Researcher: The target is the molybdopterin synthase sulfur carrier subunit from Betaproteobacteria.

Target sequence: MLHILYFGHLVDALGTASEDFELPQTQTTVAGLCAILAERGAVWHEALIGNKSLKITVNKQFVDTDNLLKDGDEVAFVAFMVG

Starting binder: SFELYDRLESLAEEMMKSEEIDEEQYDELEEIVLKLLKKIKKSEDGRKLRRVLGNIRGFAYLAVYDKNYPNEKFKKDIKENFEKYVELVKKLRQ

Predicted complex (target, then binder):
Amino acid sequence: MLHILYFGHLVDALGTASEDFELPQTQTTVAGLCAILAERGAVWHEALIGNKSLKITVNKQFVDTDNLLKDGDEVAFVAFMVG
Amino acid sequence: SFELYDRLESLAEEMMKSEEIDEEQYDELEEIVLKLLKKIKKSEDGRKLRRVLGNIRGFAYLAVYDKNYPNEKFKKDIKENFEKYVELVKKLRQ
Repeated sequence: MLHILYFGHLVDALGTASEDFELPQTQTTVAGLCAILAERGAVWHEALIGNKSLKITVNKQFVDTDNLLKDGDEVAFVAFMVG
Repeated sequence: SFELYDRLESLAEEMMKSEEIDEEQYDELEEIVLKLLKKIKKSEDGRKLRRVLGNIRGFAYLAVYDKNYPNEKFKKDIKENFEKYVELVKKLRQ
């Protein structure tokens, strides 16, 4: 399970501040996670794929989207742009 | 009760006066924000309040964990959302 946190305008836009997420595979990257979440709908796609200002942490460290994820990771999505 | 709203206001004011924000301040702010987000009713004012709470928590998170986010920028970025927060809570008390 990942623990995903949403910060900034994402809380209102996505309707949640956090969630627990089951990893589909052991080779899931941050980019892979964003792609899965973006499939939920247009608002999710705009927030996680279309937003150039998005900052991402894994376990409180800022990362690039090729970073691998493992069970127990905390993933934070931080954005402040108004959609 | 408005205790959580008042404590968040005090904590945010303290953070805006500080030279730096520590993890303990952030942890308390996060706890309060998450509790408030569960209480806020669906309405246009509720949506606005959720937005400013998300922003306040987000800027505080960056202030603690983003080494490239200077405190002077934190104070500038949080100010508008803090002012909106105060006004929205004042309206809610009516």

Modeller: Every structure and binding outcome here comes from computational prediction rather than measurement.

Researcher: Should I prioritize L34I when choosing which binders to make?

Modeller: There is no particular reason to, as predicted binding is about the same. L34, in the binder's second helix, only grazes the target's A17, and isoleucine does likewise. This peripheral spot seems to accept either hydrophobic shape. The starting binder remains the best design so far.

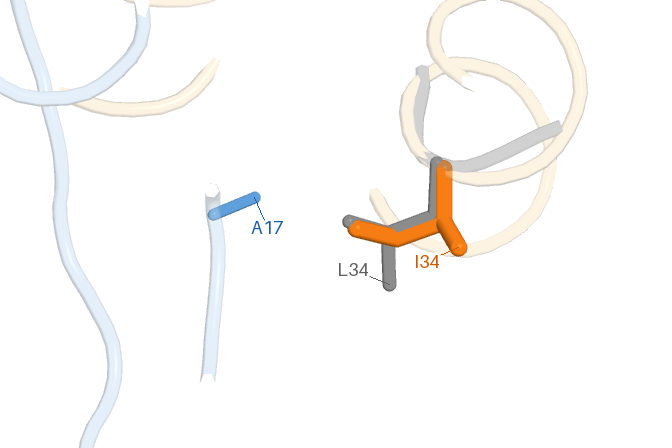
L34I beside the target's A17, with the old side chain in gray, the new one in orange and target residues in blue. The close-ups each come from a single predicted structure, whose polar contacts are dashed; a bond that most other predictions lack is treated as absent in the text.

Researcher: What is the verdict on L62N with Y65K: tighter, looser or the same?

Modeller: Much looser, by prediction. Both positions are in the binder's third helix, where L62 rests against the target's F62, V78 and F80, and Y65 lies along its K60. The mutant has no reliable modelled placement, so its contacts are unknown. Asparagine would put a polar group on a hydrophobic patch, and lysine would bring like charges together. Either could be responsible, and neither is kept.

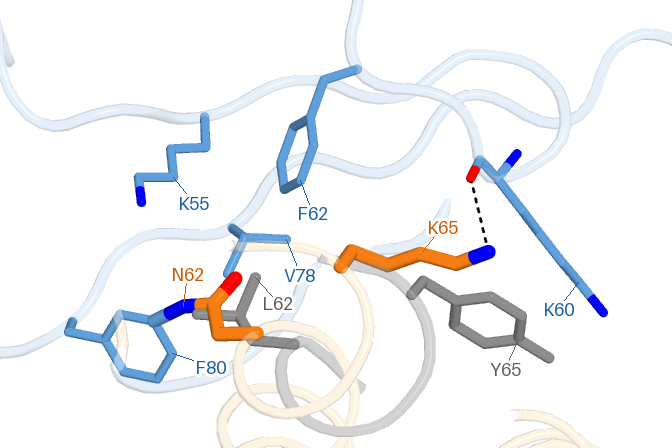
L62N and Y65K with the target's K55, K60, F62, V78 and F80.

Researcher: How would you classify L34M with G58S: enhancing, neutral or detrimental for affinity?

Modeller: Detrimental in the prediction. Methionine only brushes the target's V11 and A17. In the third helix, G58 lightly touches the target's F7, G8, V78 and F80, whereas serine hydrogen-bonds to the backbone of G8 and A79 and presses on F80. Other contacts form too, but the binder's L37 leaves the target's V11, and its R47 and R51 lose the target's D12. Serine may shift the helix, though the two replacements cannot be separated here. Both are dropped.

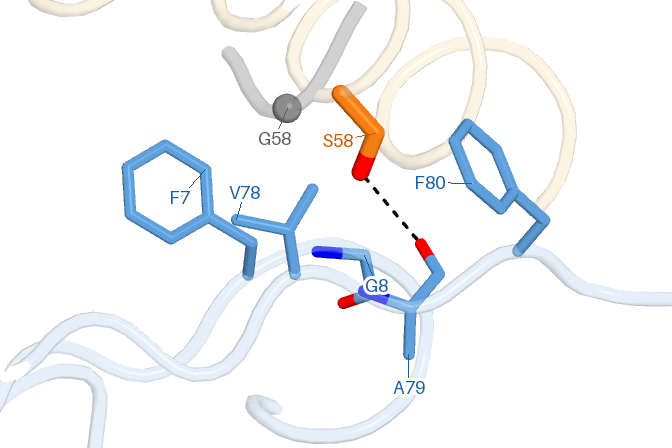
G58S with the target's F7, G8, V78, A79 and F80.

Researcher: Does R47L with Y61M deserve priority?

Modeller: No, predicted binding falls sharply. In the third helix, R47 lies against the target's D12, while Y61 covers its F7, T57, A76 and V78 and hydrogen-bonds to T57. The mutant cannot be placed on the target with confidence. Leucine lacks the charge that complements aspartate, and methionine lacks tyrosine's flat ring and hydroxyl, so either loss could matter.

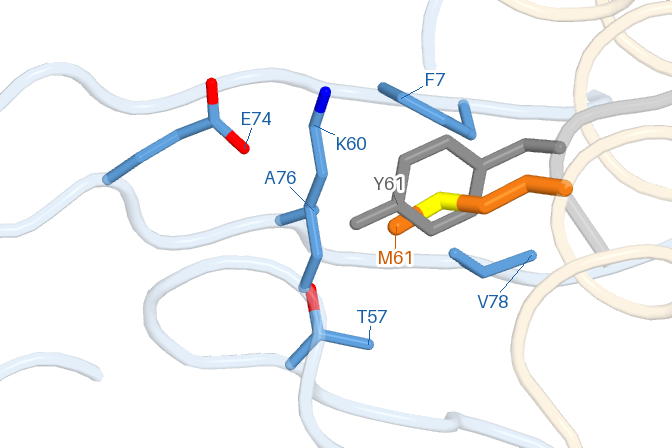
Y61M with the target's F7, T57, K60, E74, A76 and V78.

Researcher: Is E30L tighter, looser or the same?

Modeller: It is predicted to be far looser. E30, in the second helix, just reaches the target's F7, and leucine makes no consistent contact with the target. Losing so faint a touch does not explain so large a drop. The glutamate stays.

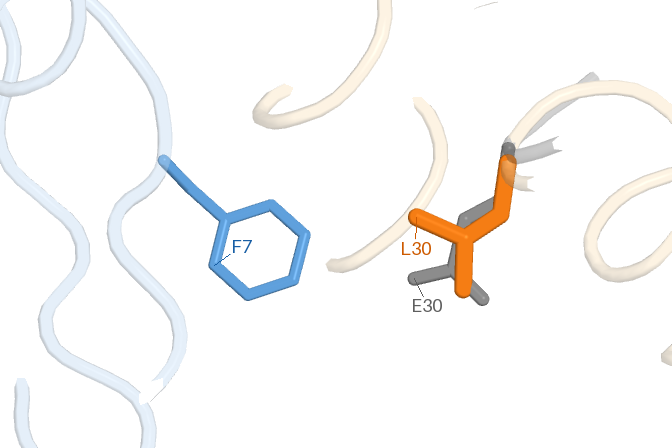
E30L near the target's F7.

Researcher: Is G58W enhancing, neutral or detrimental?

Modeller: Strongly detrimental to computed affinity. Tryptophan lies against the target's F7, F62, V78 and F80, and the binder's Y61 gains contacts with the target's K60 and E74. However, the binder's N55 loses its hold on the target's G8 and H9, and its R51 loses a salt bridge to D12. The ring suits the hydrophobic surface chemically, but probably wedges the helix away from the target's loop.

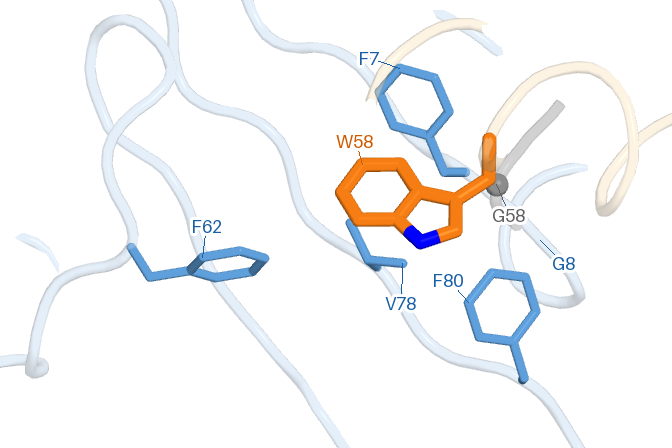
G58W with the target's F7, G8, F62, V78 and F80.

Researcher: Should I put G58A on my list to make?

Modeller: No, binding is expected to fall, though less than with tryptophan. Alanine meets the target's F7 and F80, yet the binder's N55 again loses G8 and H9, and its L37 comes off the target's V11. Even a methyl group seems too much here. Glycine's light contacts probably reflect a surface that approaches too closely to leave room for a side chain.

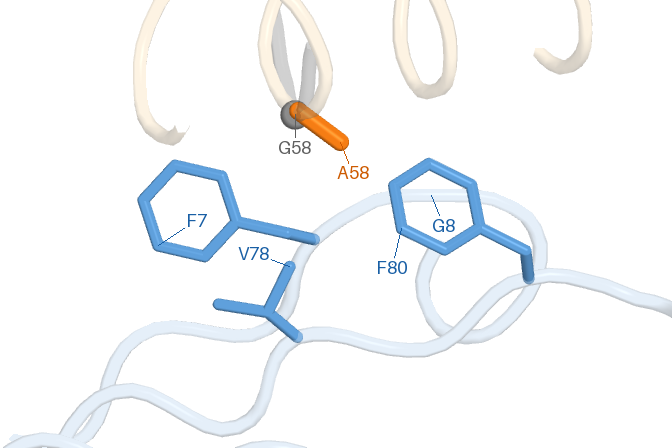
G58A with the target's F7, G8, V78 and F80.

Researcher: What is your verdict on G58M with L62Y?

Modeller: Much looser in the model. Methionine contacts the target's F7, G8 and V78, and tyrosine covers the same patch as leucine did. Further along, the binder's L37 loses the target's V11, and its R47 and R51 lose D12. This fits crowding at position 58, although tyrosine's own effect is unknown. The starting binder is still the best design so far.

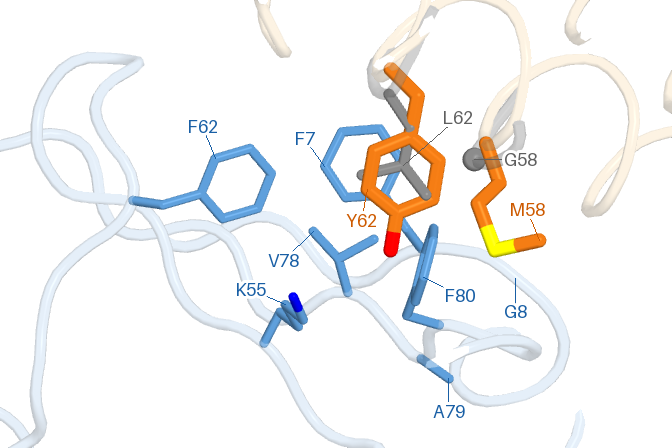
L62Y and G58M with the target's F7, G8, K55, F62, V78, A79 and F80.

Researcher: Which class does G54M fall into?

Modeller: Detrimental, with a large predicted loss. G54, one helical turn from G58, makes a backbone-to-backbone hydrogen bond with the target's G8. Methionine lacks that bond and lies against the target's V11 and D12 instead, while the binder's L37, R47 and N55 lose their respective contacts with V11, D12 and G8. Backbones must come close to bond, and a long side chain likely prevents that.

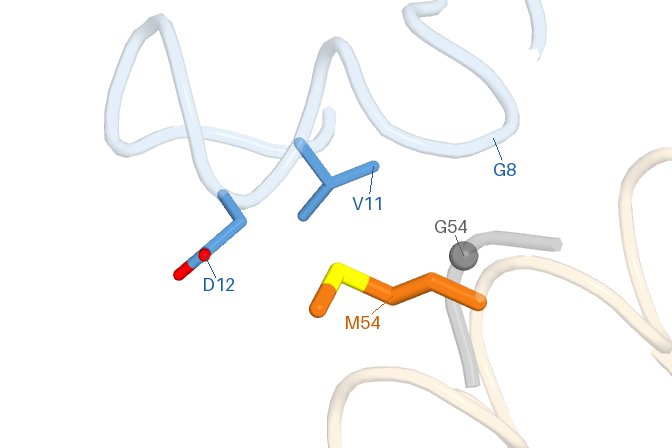
G54M with the target's G8, V11 and D12.

Researcher: Would you prioritize R47Y?

Modeller: No, modelled binding weakens. Arginine rests against the target's D12, whereas tyrosine hardly reaches it, and the binder's N55 slips off the target's G8. A flexible, positive side chain appears to suit this acidic spot better than a neutral ring, so arginine stays.

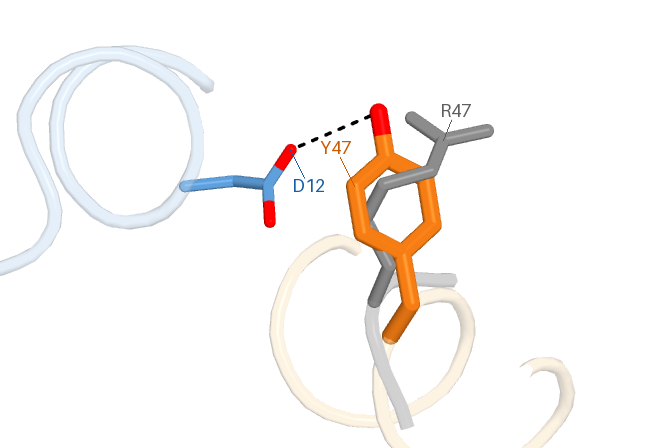
R47Y beside the target's D12.

Researcher: Does S10A with E23L come out tighter, looser or the same?

Modeller: Tighter, according to the prediction. These positions lie in the binder's first and second helices, and neither has a lasting target contact before or after. The binder's R57 gains hydrogen bonds to the backbone of the target's Y6 and A17, but the Y6 bond also appears in several mutants that fare worse. Alanine and leucine both favor helices, so they may steady the fold, though neither can be credited alone. This becomes the best design so far, and both replacements carry forward.

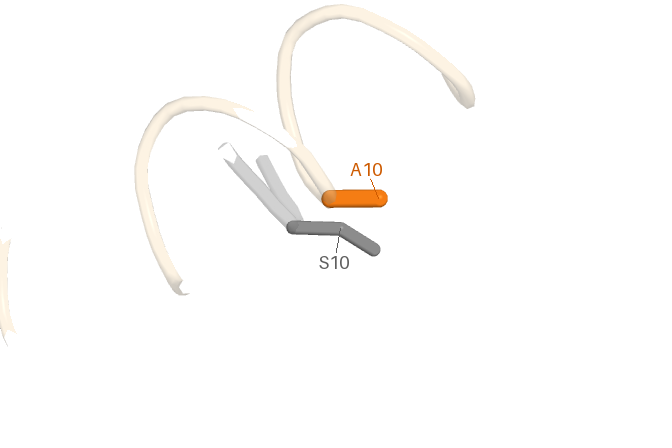
S10A, with no target residue close enough to be drawn.

Researcher: On that background, how do you classify Y26H with L37N?

Modeller: As strongly detrimental to predicted affinity. Both are in the second helix. Y26 skims the target's F7, and histidine makes no stable contact. L37 sits against the target's V11, while asparagine only brushes V11 and A17. The binder's R50 also loses its salt bridge to the target's D12. A polar amide is a poor partner for valine, which may account for part of the drop, but histidine could contribute too.

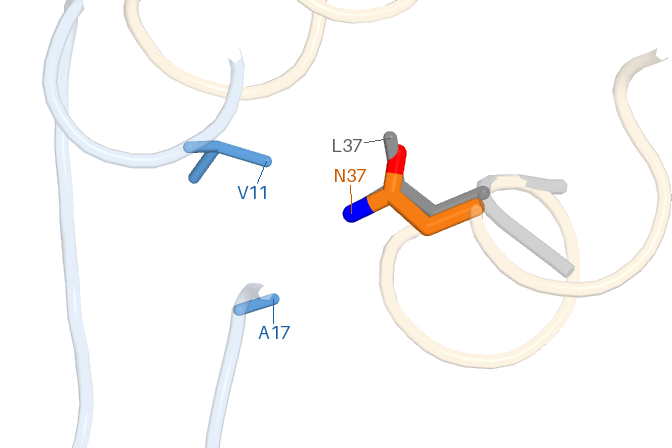
L37N with the target's V11 and A17.

Researcher: Is L37A with R47H worth prioritizing?

Modeller: No, computed binding drops steeply. Alanine scarcely reaches the target's V11. Histidine hydrogen-bonds to the target's D12, and the binder's R50 and R51 nestle against that aspartate, but the binder's L62 loses the target's V78. The added polar contact apparently cannot offset less hydrophobic packing or the loss of arginine's charge. Which matters more is unresolved.

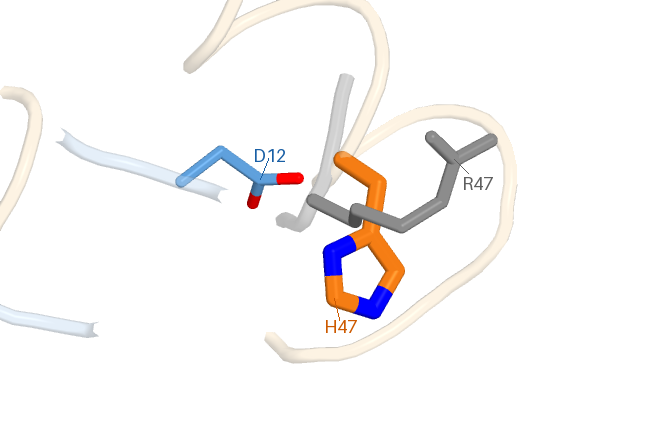
R47H beside the target's D12.

Researcher: Tighter, looser or the same for L37R with R51K?

Modeller: Far looser, as modelled. The new arginine keeps contact with the target's V11 and forms a salt bridge to its D12, but lysine at 51, in the third helix, gives up the bridge R51 made there. The binder's N55 also loses the target's G8 and H9, and its R57 loses A17. The rearranged charges may unseat the helix. Every mutant that replaces L37 fares badly, although each carries a second replacement. The best design so far keeps L37 and R51.

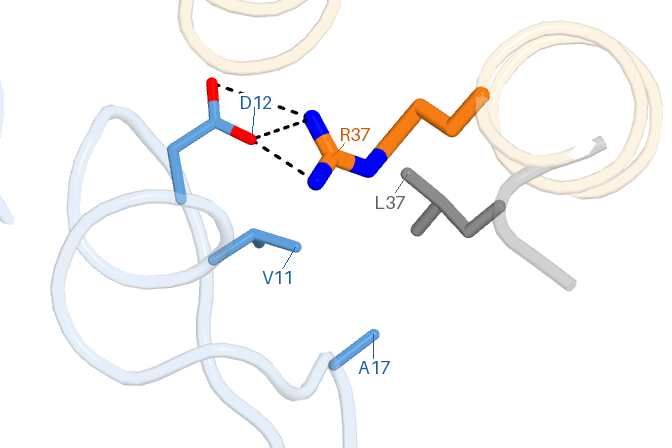
L37R with the target's V11, D12 and A17.

Researcher: Would you call R93K enhancing, neutral or detrimental?

Modeller: Neutral, with predicted affinity about unchanged. Position 93 is in the binder's fourth helix, where neither residue makes a steady target contact, and the positive charge is preserved. The replacement is not adopted.

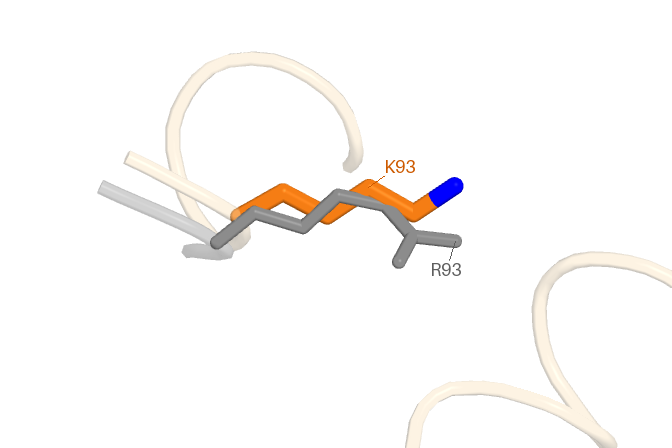
R93K, with no target residue close enough to be drawn.

Researcher: Should I give R57A priority?

Modeller: Yes, predicted binding rises. R57, in the third helix, hydrogen-bonds to the backbone of the target's Y6 and A17 and leans on its F7. Alanine keeps only the F7 contact. Those bonds may not repay the cost of immobilizing a long, charged side chain and shielding it from water, whereas alanine is compact and favors the helix. This is now the best design so far.

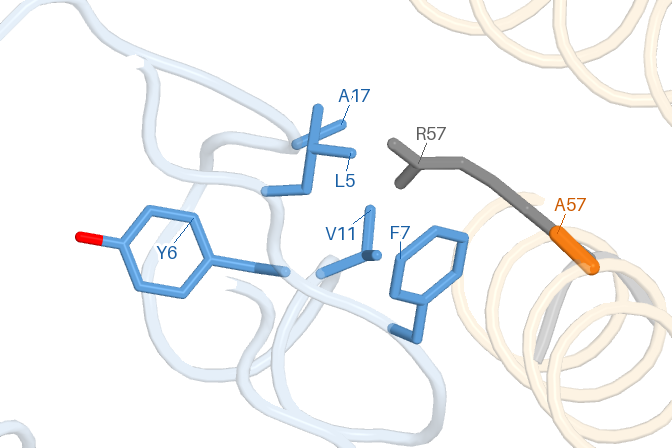
R57A with the target's L5, Y6, F7, V11 and A17.

Researcher: And your verdict on Y65R?

Modeller: Much looser is the prediction. Tyrosine lies along the target's K60. Arginine contacts the target's K60 and F62, but brings its positive charge close to that lysine. The binder's Y61 also loses its contact with K60, although R51 gains packing against the target's D12. Repulsion is a likely cause and would also fit the earlier mutant containing Y65K. Tyrosine stays.

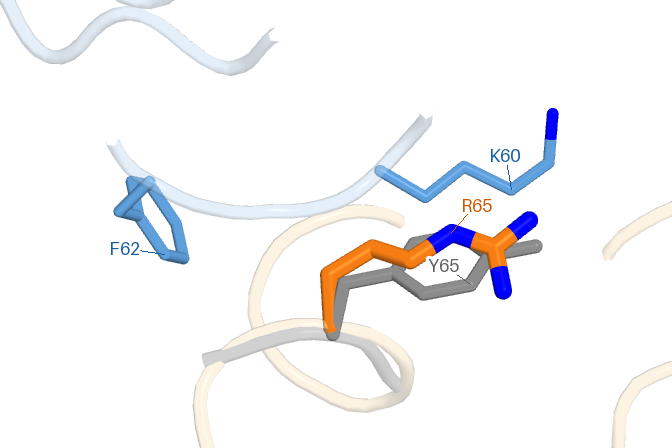
Y65R with the target's K60 and F62.

Researcher: Which design is best overall?

Modeller: The one carrying S10A, E23L and R57A. It is predicted to bind better than the starting binder, and its interface is modelled with confidence.

Final binder: SFELYDRLEALAEEMMKSEEIDLEQYDELEEIVLKLLKKIKKSEDGRKLRRVLGNIAGFAYLAVYDKNYPNEKFKKDIKENFEKYVELVKKLRQ

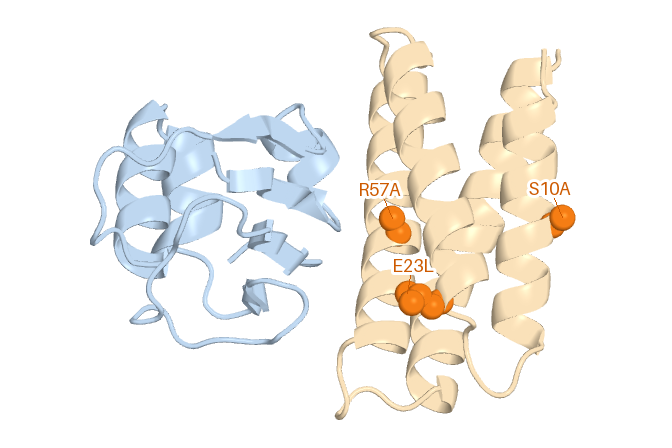
The final complex, with the target in pale blue, the binder in pale orange and the side chains that differ from the start as orange spheres.

Researcher: What does this target want from a binder?

Modeller: The predictions favor a helix lying close against the target's G8 loop. That means glycine at binder positions 54 and 58, with N55 bonding to the backbone of the target's H9. At 57, alanine is preferred to arginine beside the target's F7.

Hydrophobic side chains cover the neighboring surface. The binder's Y61 spans the target's F7, A76 and V78 and bonds to T57, its L62 meets F62, V78 and F80, its F59 meets F80, and its L37 meets V11. Around the edges, the binder's R47, R50 and R51 form salt bridges with the target's D12, its D66 pairs with K55, and its uncharged Y65 lies along K60.

The predictions argue against side chains at 54 or 58, positive charge at 65, and leucine in place of E30. Less certainly, since the replacements come in pairs, they disfavor small or polar residues at 37 and 62 and losing tyrosine at 61. They favor keeping the helix closely seated over adding contacts that disturb it.